Scientist: The target is a GTPase-associated adaptor domain-containing protein from Betaproteobacteria: MEAVAREVPPSPPTEADVTEPSTDNLVFRFWQLSGSQMRDIALELGLITKADLKVPPHQRYHSALKLAREKGLLVELAKEIEKREKCA

The starting binder is a nanobody, numbered sequentially along its chain: EVQLLESGGGEVQPGGSLRLSCAASGFSSRNTHMSWYRQAPGKQREWVSEINFRGSADYAESVKGRFTISRDNAKNTLYLQMSSLRAEDTAVYYCAKIDLTGGFGYITHWGQGTLVTVKP

Predicted starting complex, target first:
Amino acid sequence: MEAVAREVPPSPPTEADVTEPSTDNLVFRFWQLSGSQMRDIALELGLITKADLKVPPHQRYHSALKLAREKGLLVELAKEIEKREKCA
Amino acid sequence: EVQLLESGGGEVQPGGSLRLSCAASGFSSRNTHMSWYRQAPGKQREWVSEINFRGSADYAESVKGRFTISRDNAKNTLYLQMSSLRAEDTAVYYCAKIDLTGGFGYITHWGQGTLVTVKP
């Protein structure tokens, strides 16, 4: 029933790349961090570049998390998240 | 039904200030990220600012230092405080709801927009 105006971009709900149980836990914990913590982790792990900072955070980190899974960096991501959770 | 209703737009002189509001209903903003976009005449819609559910904010380079995004979860309302306004800030401003379903962020809903005109 919901109609999207022609000038408003649609937001498709069809992304299914993140279906693994361990990925879901790490992703939830990542989104709990501050914006600067998310940025620092993603830059340190090579998941974003400085050019990606021009992209909205929800889009930037969507791509970063997908790349972390694809590159097999979930253990490294977990370690970096844990460091920030302990320093909170 | 999710609804987003922007207000606070109007005409202002260069260097002036405005505060935009976005009243949200049909969901709790506590569990979402929210964003402001704008569309100037003849241009594509562009990102302005985004706030996560913990209150951490990020800004497009063109507005950094002049605009402040904030949220009042008790009122389910998103704000954009605009200062040092310039002619190039003239646009229709839209708020957007971001859903983190499945661990990814998508814009799922847009408001109708509120017009900001900065007169020369």

Colleague: All the structures and outcomes here are computed predictions, with no experimental test behind them.

Scientist: What happens with E50I and Y106Q in the binder?

Colleague: That candidate is predicted to bind more weakly than the start, which remains the current lead. Binder Glu50, in CDR2, rests against target Pro57 and hydrogen-bonds to the backbone and side chain of target His58, while Tyr106 in CDR3 only grazes the target. Isoleucine cannot make those bonds, a plausible cost, but the new binding arrangement is uncertain.

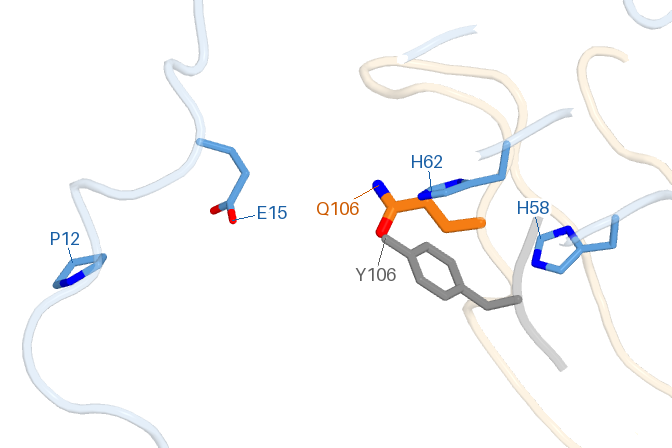
Y106Q, with the old side chain gray, the new one orange, and target Pro12, Glu15, His58 and His62 blue. In every panel, a dashed line is a polar contact in that particular model; the text counts only contacts that most of the models share.

Scientist: How about S56T with G105N?

Colleague: The pair is predicted to bind more weakly. Binder Ser56 hydrogen-bonds to the backbone of target Gly35, and binder Gly105 brushes target His58 and His62. No reliable placement emerges for the candidate, so the cause is unclear.

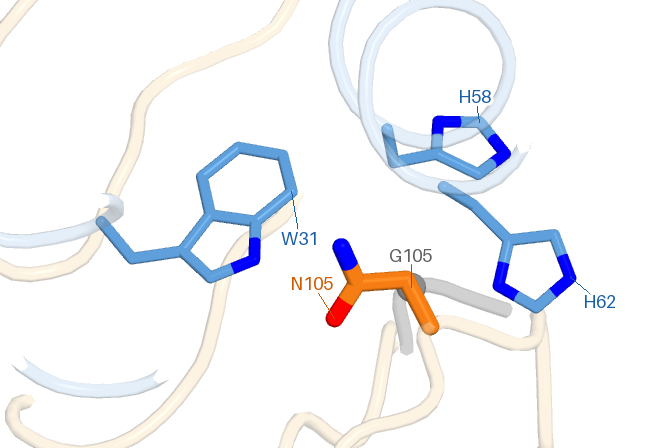
G105N beside target Trp31, His58 and His62.

Scientist: And D58S with L100D?

Colleague: This one is expected to bind more weakly. Binder Asp58 forms a salt bridge with target Arg60, and binder Leu100 lies against target Trp31. The new contacts are unresolved, but removing a charge pair and placing a carboxylate by an aromatic ring could each be costly.

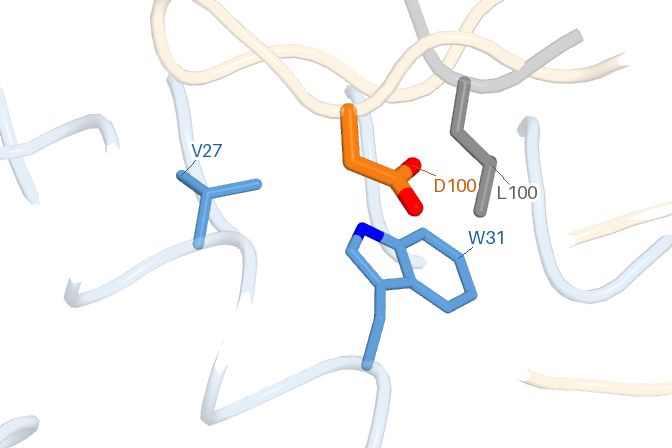
L100D with target Val27 and Trp31.

Scientist: What does R54T do alone?

Colleague: Predicted binding is about the same, so Arg54 stays. Its hydrogen bond to the backbone of target Gln32 gives way to threonine packing against that residue. The binder shifts, and its Phe53 reaches target Trp31, perhaps offsetting the lost bond.

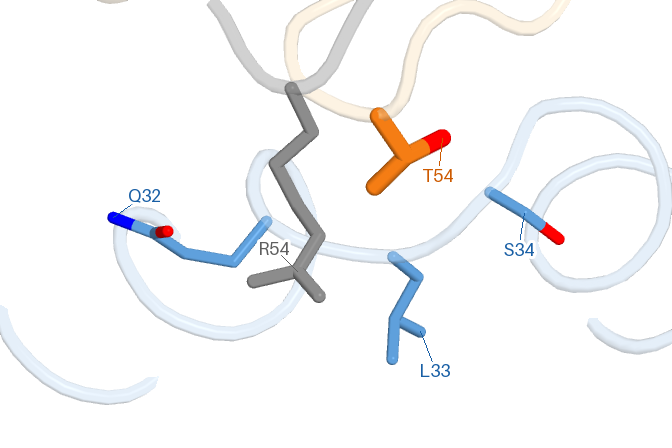
R54T near target Gln32, Leu33 and Ser34.

Scientist: What about F104Y, in CDR3?

Colleague: It is predicted to bind about as tightly and is not kept. Binder Phe104 touches target His62; tyrosine also reaches target Leu65 and Lys66. In the shifted pose, binder Asn52 hydrogen-bonds to the backbone of target Leu33. Extra contacts need not bring a net gain.

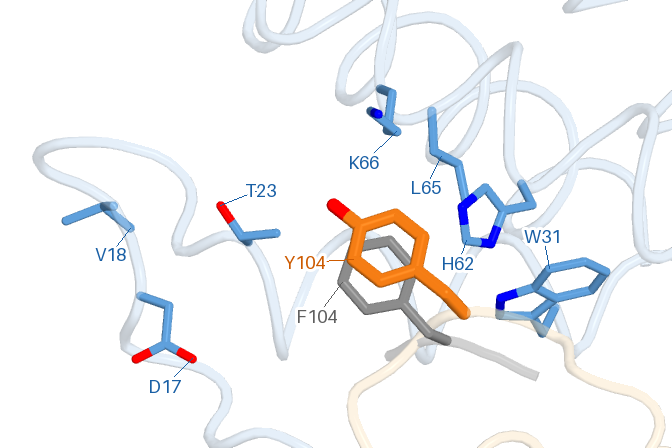
F104Y among target residues including Trp31, His62, Leu65 and Lys66.

Scientist: And G102S, in the same loop?

Colleague: Modelled binding hardly changes, and glycine stays. Binder Gly102 has no steady partner, and serine merely skims target Pro9, while a shift brings binder Phe104 against target Leu65. Neither residue at 102 seems to contribute much directly.

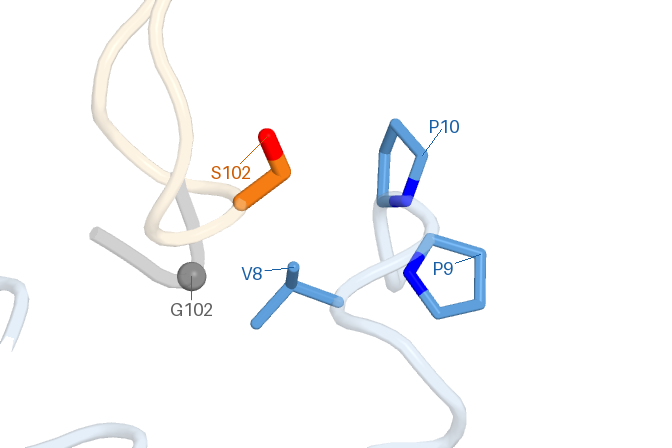
G102S near target Val8, Pro9 and Pro10, with the old binder overlaid on the new pose.

Scientist: How does I98Y with T108H fare?

Colleague: It is predicted to bind more weakly. Binder Ile98 sits against target His58, whereas binder Thr108 has no lasting contact. Tyrosine might crowd that target histidine, but without a dependable structure or separate substitutions, this is conjecture.

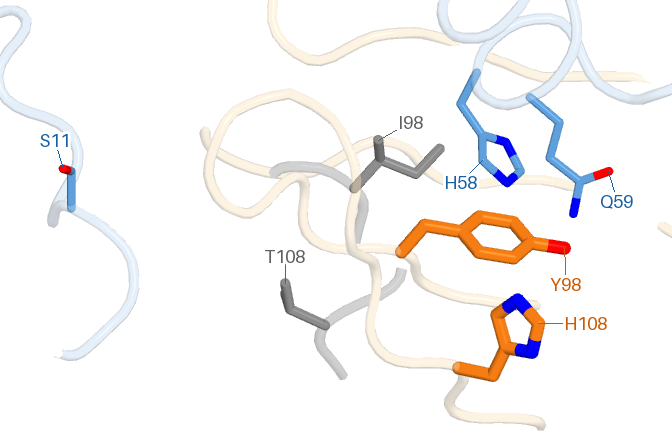
I98Y and T108H with target Ser11, His58 and Gln59.

Scientist: What about E50Q with S56Y?

Colleague: The prediction is that it binds more weakly. Both original residues supply hydrogen bonds, binder Glu50 to target His58 and binder Ser56 to target Gly35. Glutamine removes a charge and tyrosine adds considerable bulk. Either could disturb those bonds, though how this candidate sits is uncertain.

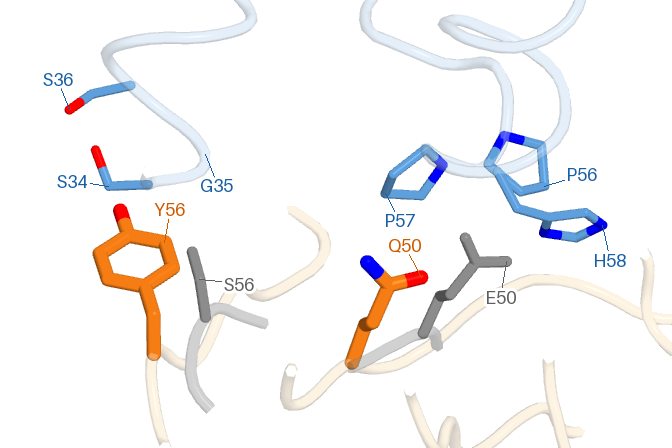
E50Q and S56Y with target Ser34 to Ser36 and Pro56 to His58.

Scientist: And L100K with G102L?

Colleague: That candidate is predicted to bind far more weakly, so the start is still the current lead. Lysine puts a charge where binder Leu100 meets target Trp31, and leucine replaces a flexible glycine. There is no trustworthy pose. Both charged replacements at 100 accompany losses, suggesting a nonpolar preference, but neither comes alone.

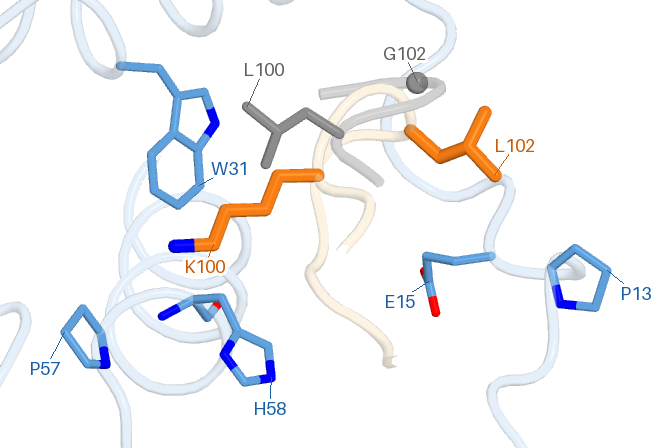
G102L and L100K overlaid on the earlier design's pose, with target Pro13, Glu15, Trp31, Pro57 and His58.

Scientist: What does N52F do?

Colleague: It is predicted to bind more tightly and becomes the current lead. Binder Asn52, in CDR2, only skims target Leu33, Gly35 and Met38, whereas phenylalanine settles against target Gly35, Met38 and Pro57. The ring probably fills a nonpolar patch that the small amide leaves open. As the pose adjusts, binder His33 hydrogen-bonds to the backbone of target Trp31, binder Phe53 meets that tryptophan, and binder Tyr37 meets target His58. Binder Trp47 loses target Val55.

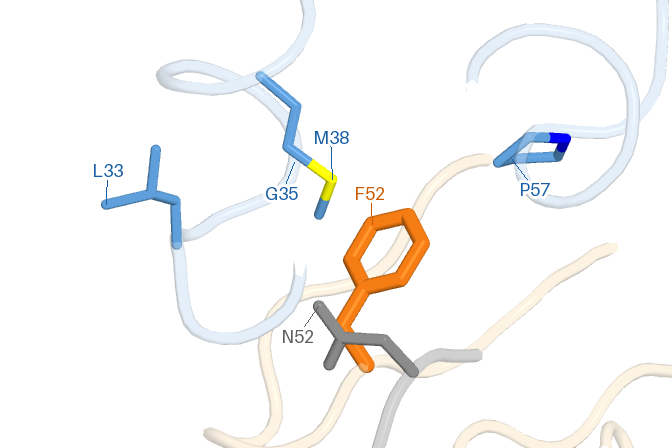
N52F with target Leu33, Gly35, Met38 and Pro57.

Scientist: On that lead, what about R54F with S56R?

Colleague: The pair is expected to bind far more weakly and is dropped. In the current lead, binder Arg54 just grazes target Gln32, while binder Ser56 touches target Ser34 and bonds to the Gly35 backbone. A long, positive arginine may fit that close approach poorly, but the candidate cannot be placed reliably, and either substitution could be responsible.

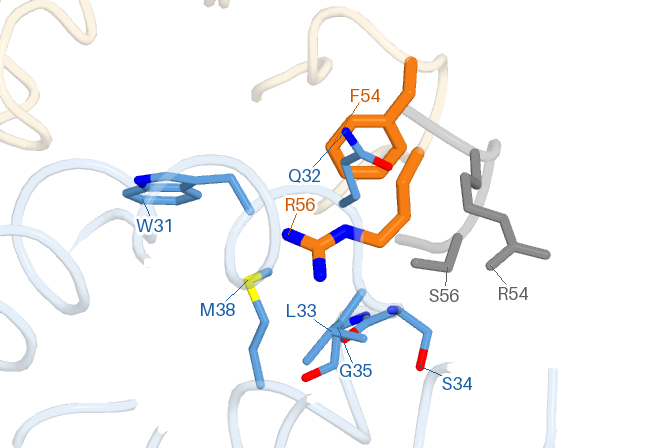
S56R and R54F alongside target Trp31 to Gly35 and Met38.

Scientist: And F52Q?

Colleague: With glutamine it is predicted to bind more weakly, so Phe52 stays. Glutamine keeps contact with target Met38 but loses Gly35 and Pro57. The binder shifts, regaining target Val55 but giving up the bond from its His33 and packing by its Tyr37 and Ser56. Both amides trail phenylalanine here, which suggests that a broad nonpolar face matters.

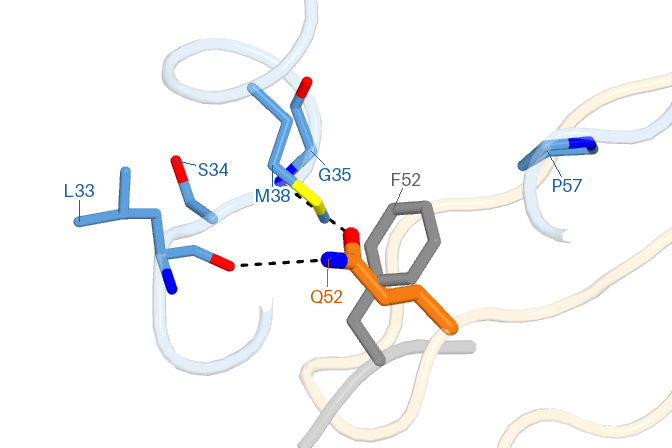
F52Q beside target Leu33, Ser34, Gly35, Met38 and Pro57.

Scientist: How about S56D?

Colleague: This candidate is predicted to bind far more tightly and takes over as the current lead. Like serine, binder Asp56 touches target Ser34 and hydrogen-bonds to the Gly35 backbone. Binder His33 gains target Met38, binder Arg54 gains target Leu33 and Ser34, and binder Phe53 loses target Trp31. Those contacts hardly explain so large a gain. Target Gly35 begins a helix, where exposed backbone NH groups often favor a negative charge, so aspartate may be the better partner.

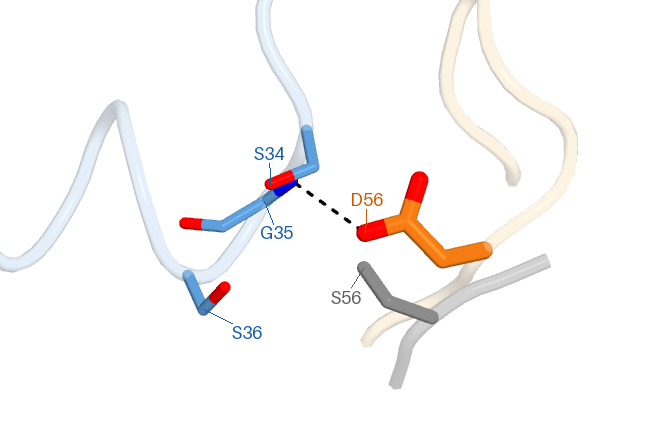
S56D with target Ser34, Gly35 and Ser36.

Scientist: What happens with H33W and F104L?

Colleague: The candidate is predicted to bind more tightly, and both substitutions join the current lead. In CDR1, binder Trp33 loses histidine's backbone bond to target Trp31 but covers target Pro57 and His58 as well as Trp31 and Met38. Binder Leu104 keeps target His62 while releasing Val27 and Leu65. With the shift, the binder's Gly105 backbone bonds to target His62, and binder Tyr37 leaves target His58. The larger ring may help by bridging two helical stretches, though neither substitution can take sole credit.

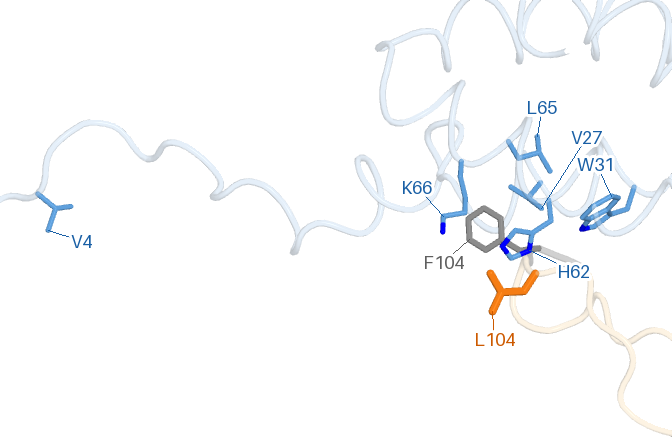
F104L among target Val4, Val27, Trp31, His62, Leu65 and Lys66.

Scientist: What does E50I do by itself?

Colleague: It is predicted to bind more weakly, so Glu50 is retained. Isoleucine still touches target Pro57 but loses the packing and hydrogen bonds to His58. The pose moves, and the backbone bond to target His62 passes from binder Gly105 to Leu104. Nonpolar contact apparently cannot replace glutamate's polar hold.

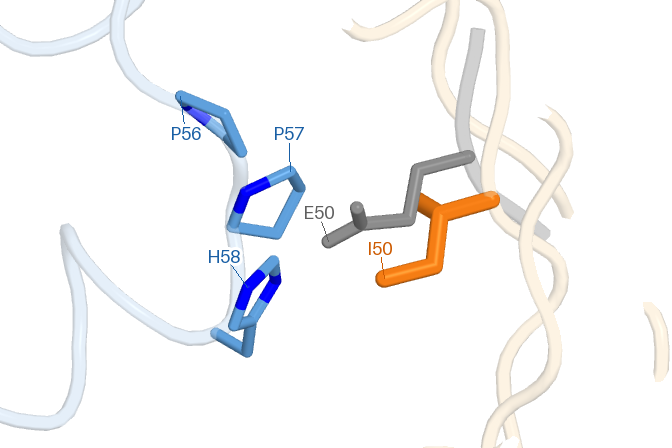
E50I with target Pro56, Pro57 and His58.

Scientist: And D56N with G103K?

Colleague: That pair is expected to bind far more weakly and is set aside. Binder Asn56 keeps aspartate's contacts with target Ser34 and Gly35. Binder Gly103 only brushes target Val27 and Trp31, whereas lysine forms a salt bridge with target Asp24. However, binder Arg54 loses target Leu33, and binder Gly105 loses its bond to target His62. The missing negative charge would fit the S56D result, but lysine may also strain CDR3.

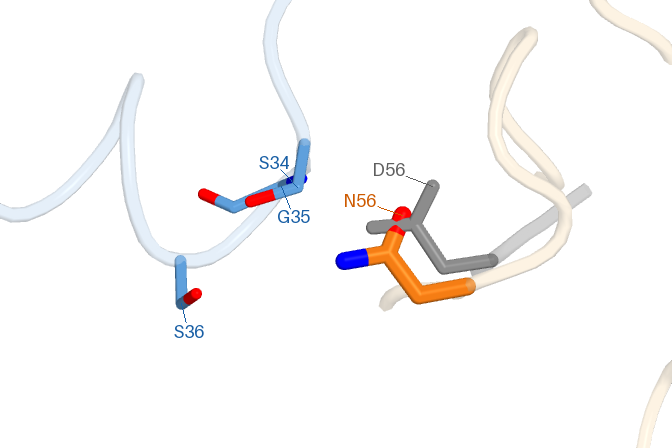
D56N beside target Ser34, Gly35 and Ser36.

Scientist: What about E50I together with I107F?

Colleague: It is predicted to bind far more weakly, leaving the current lead in place. Binder Ile50 again loses target His58, and binder Phe107 has no steady contact where isoleucine touches that same histidine. The shifted binder picks up contacts with target Val27, Trp31 and, through its Tyr37, His58, but its Leu104 and Gly105 let go of target His62. Since E50I alone costs less, I107F probably adds to the damage.

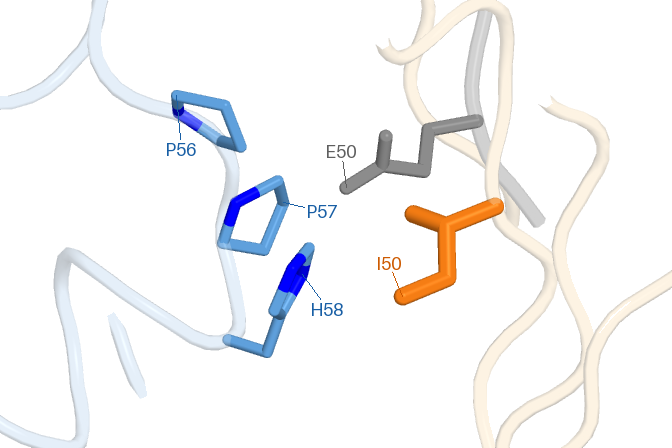
E50I in this pair, with target Pro56, Pro57 and His58.

Scientist: How does G105P fare?

Colleague: Predicted binding is essentially unchanged, so Gly105 stays. Proline lacks a backbone NH, and the bond to target His62 is replaced by packing against target Trp31, His58 and His62. Binder Tyr37 also meets target His58, and binder Leu104 meets target Lys66. The added packing may balance the lost bond.

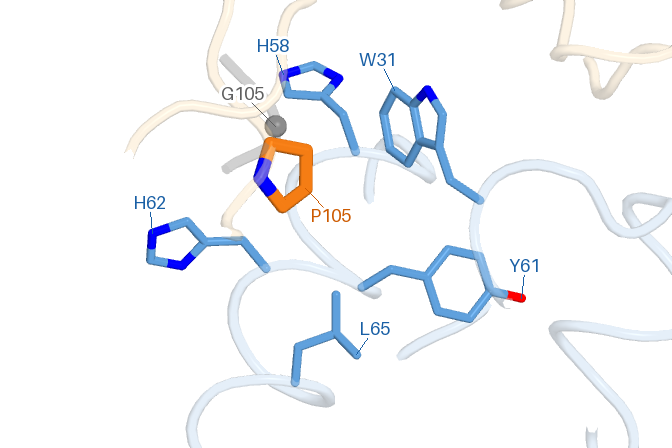
G105P among target Trp31, His58, Tyr61, His62 and Leu65.

Scientist: And I98L?

Colleague: It is expected to bind about as tightly and is not carried forward. Either side chain rests against target His58, suggesting that similar size and nonpolar character suffice. The bond from binder Gly105 to target His62 disappears without evident cost.

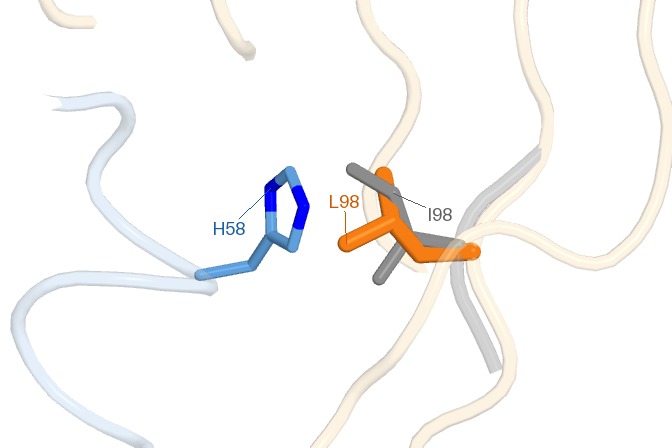
I98L next to target His58, with the old binder overlaid on the new pose.

Scientist: Which candidate ranks best overall?

Colleague: The one carrying H33W, N52F, S56D and F104L, which has a confidently modelled interface and is predicted to bind far more tightly than the start: EVQLLESGGGEVQPGGSLRLSCAASGFSSRNTWMSWYRQAPGKQREWVSEIFFRGDADYAESVKGRFTISRDNAKNTLYLQMSSLRAEDTAVYYCAKIDLTGGLGYITHWGQGTLVTVKP

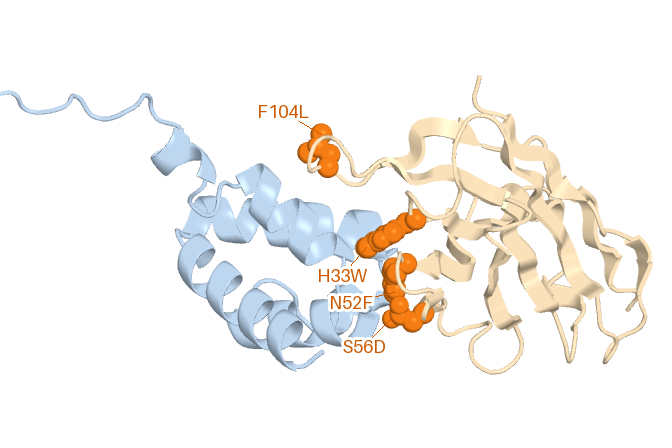
The final complex, with the target pale blue, the binder pale orange, and side chains that differ from the start as orange spheres.

Scientist: So what does this target want from a binder?

Colleague: The predictions favor nonpolar cover over target Trp31, Met38 and Pro57, flanked by acidic side chains. On the binder, the clearest preferences are an aromatic ring at 52, aspartate at 56 facing the target Gly35 backbone, and glutamate at 50 bonding to target His58. Binder Trp33 and Leu104 are favored as a pair. The best candidate also keeps its Trp47 against target Val55 to Pro57, its Asp58 paired with target Arg60, its Phe53 and Leu100 on target Trp31, and aliphatic residues at 98 and 107 against target His58.

The predictions disfavor isoleucine at binder position 50 and amides at 52. Less certainly, because the evidence comes from pairs, they argue against charge at 100, aromatic bulk at 98 or 107, and large or positive side chains at 56.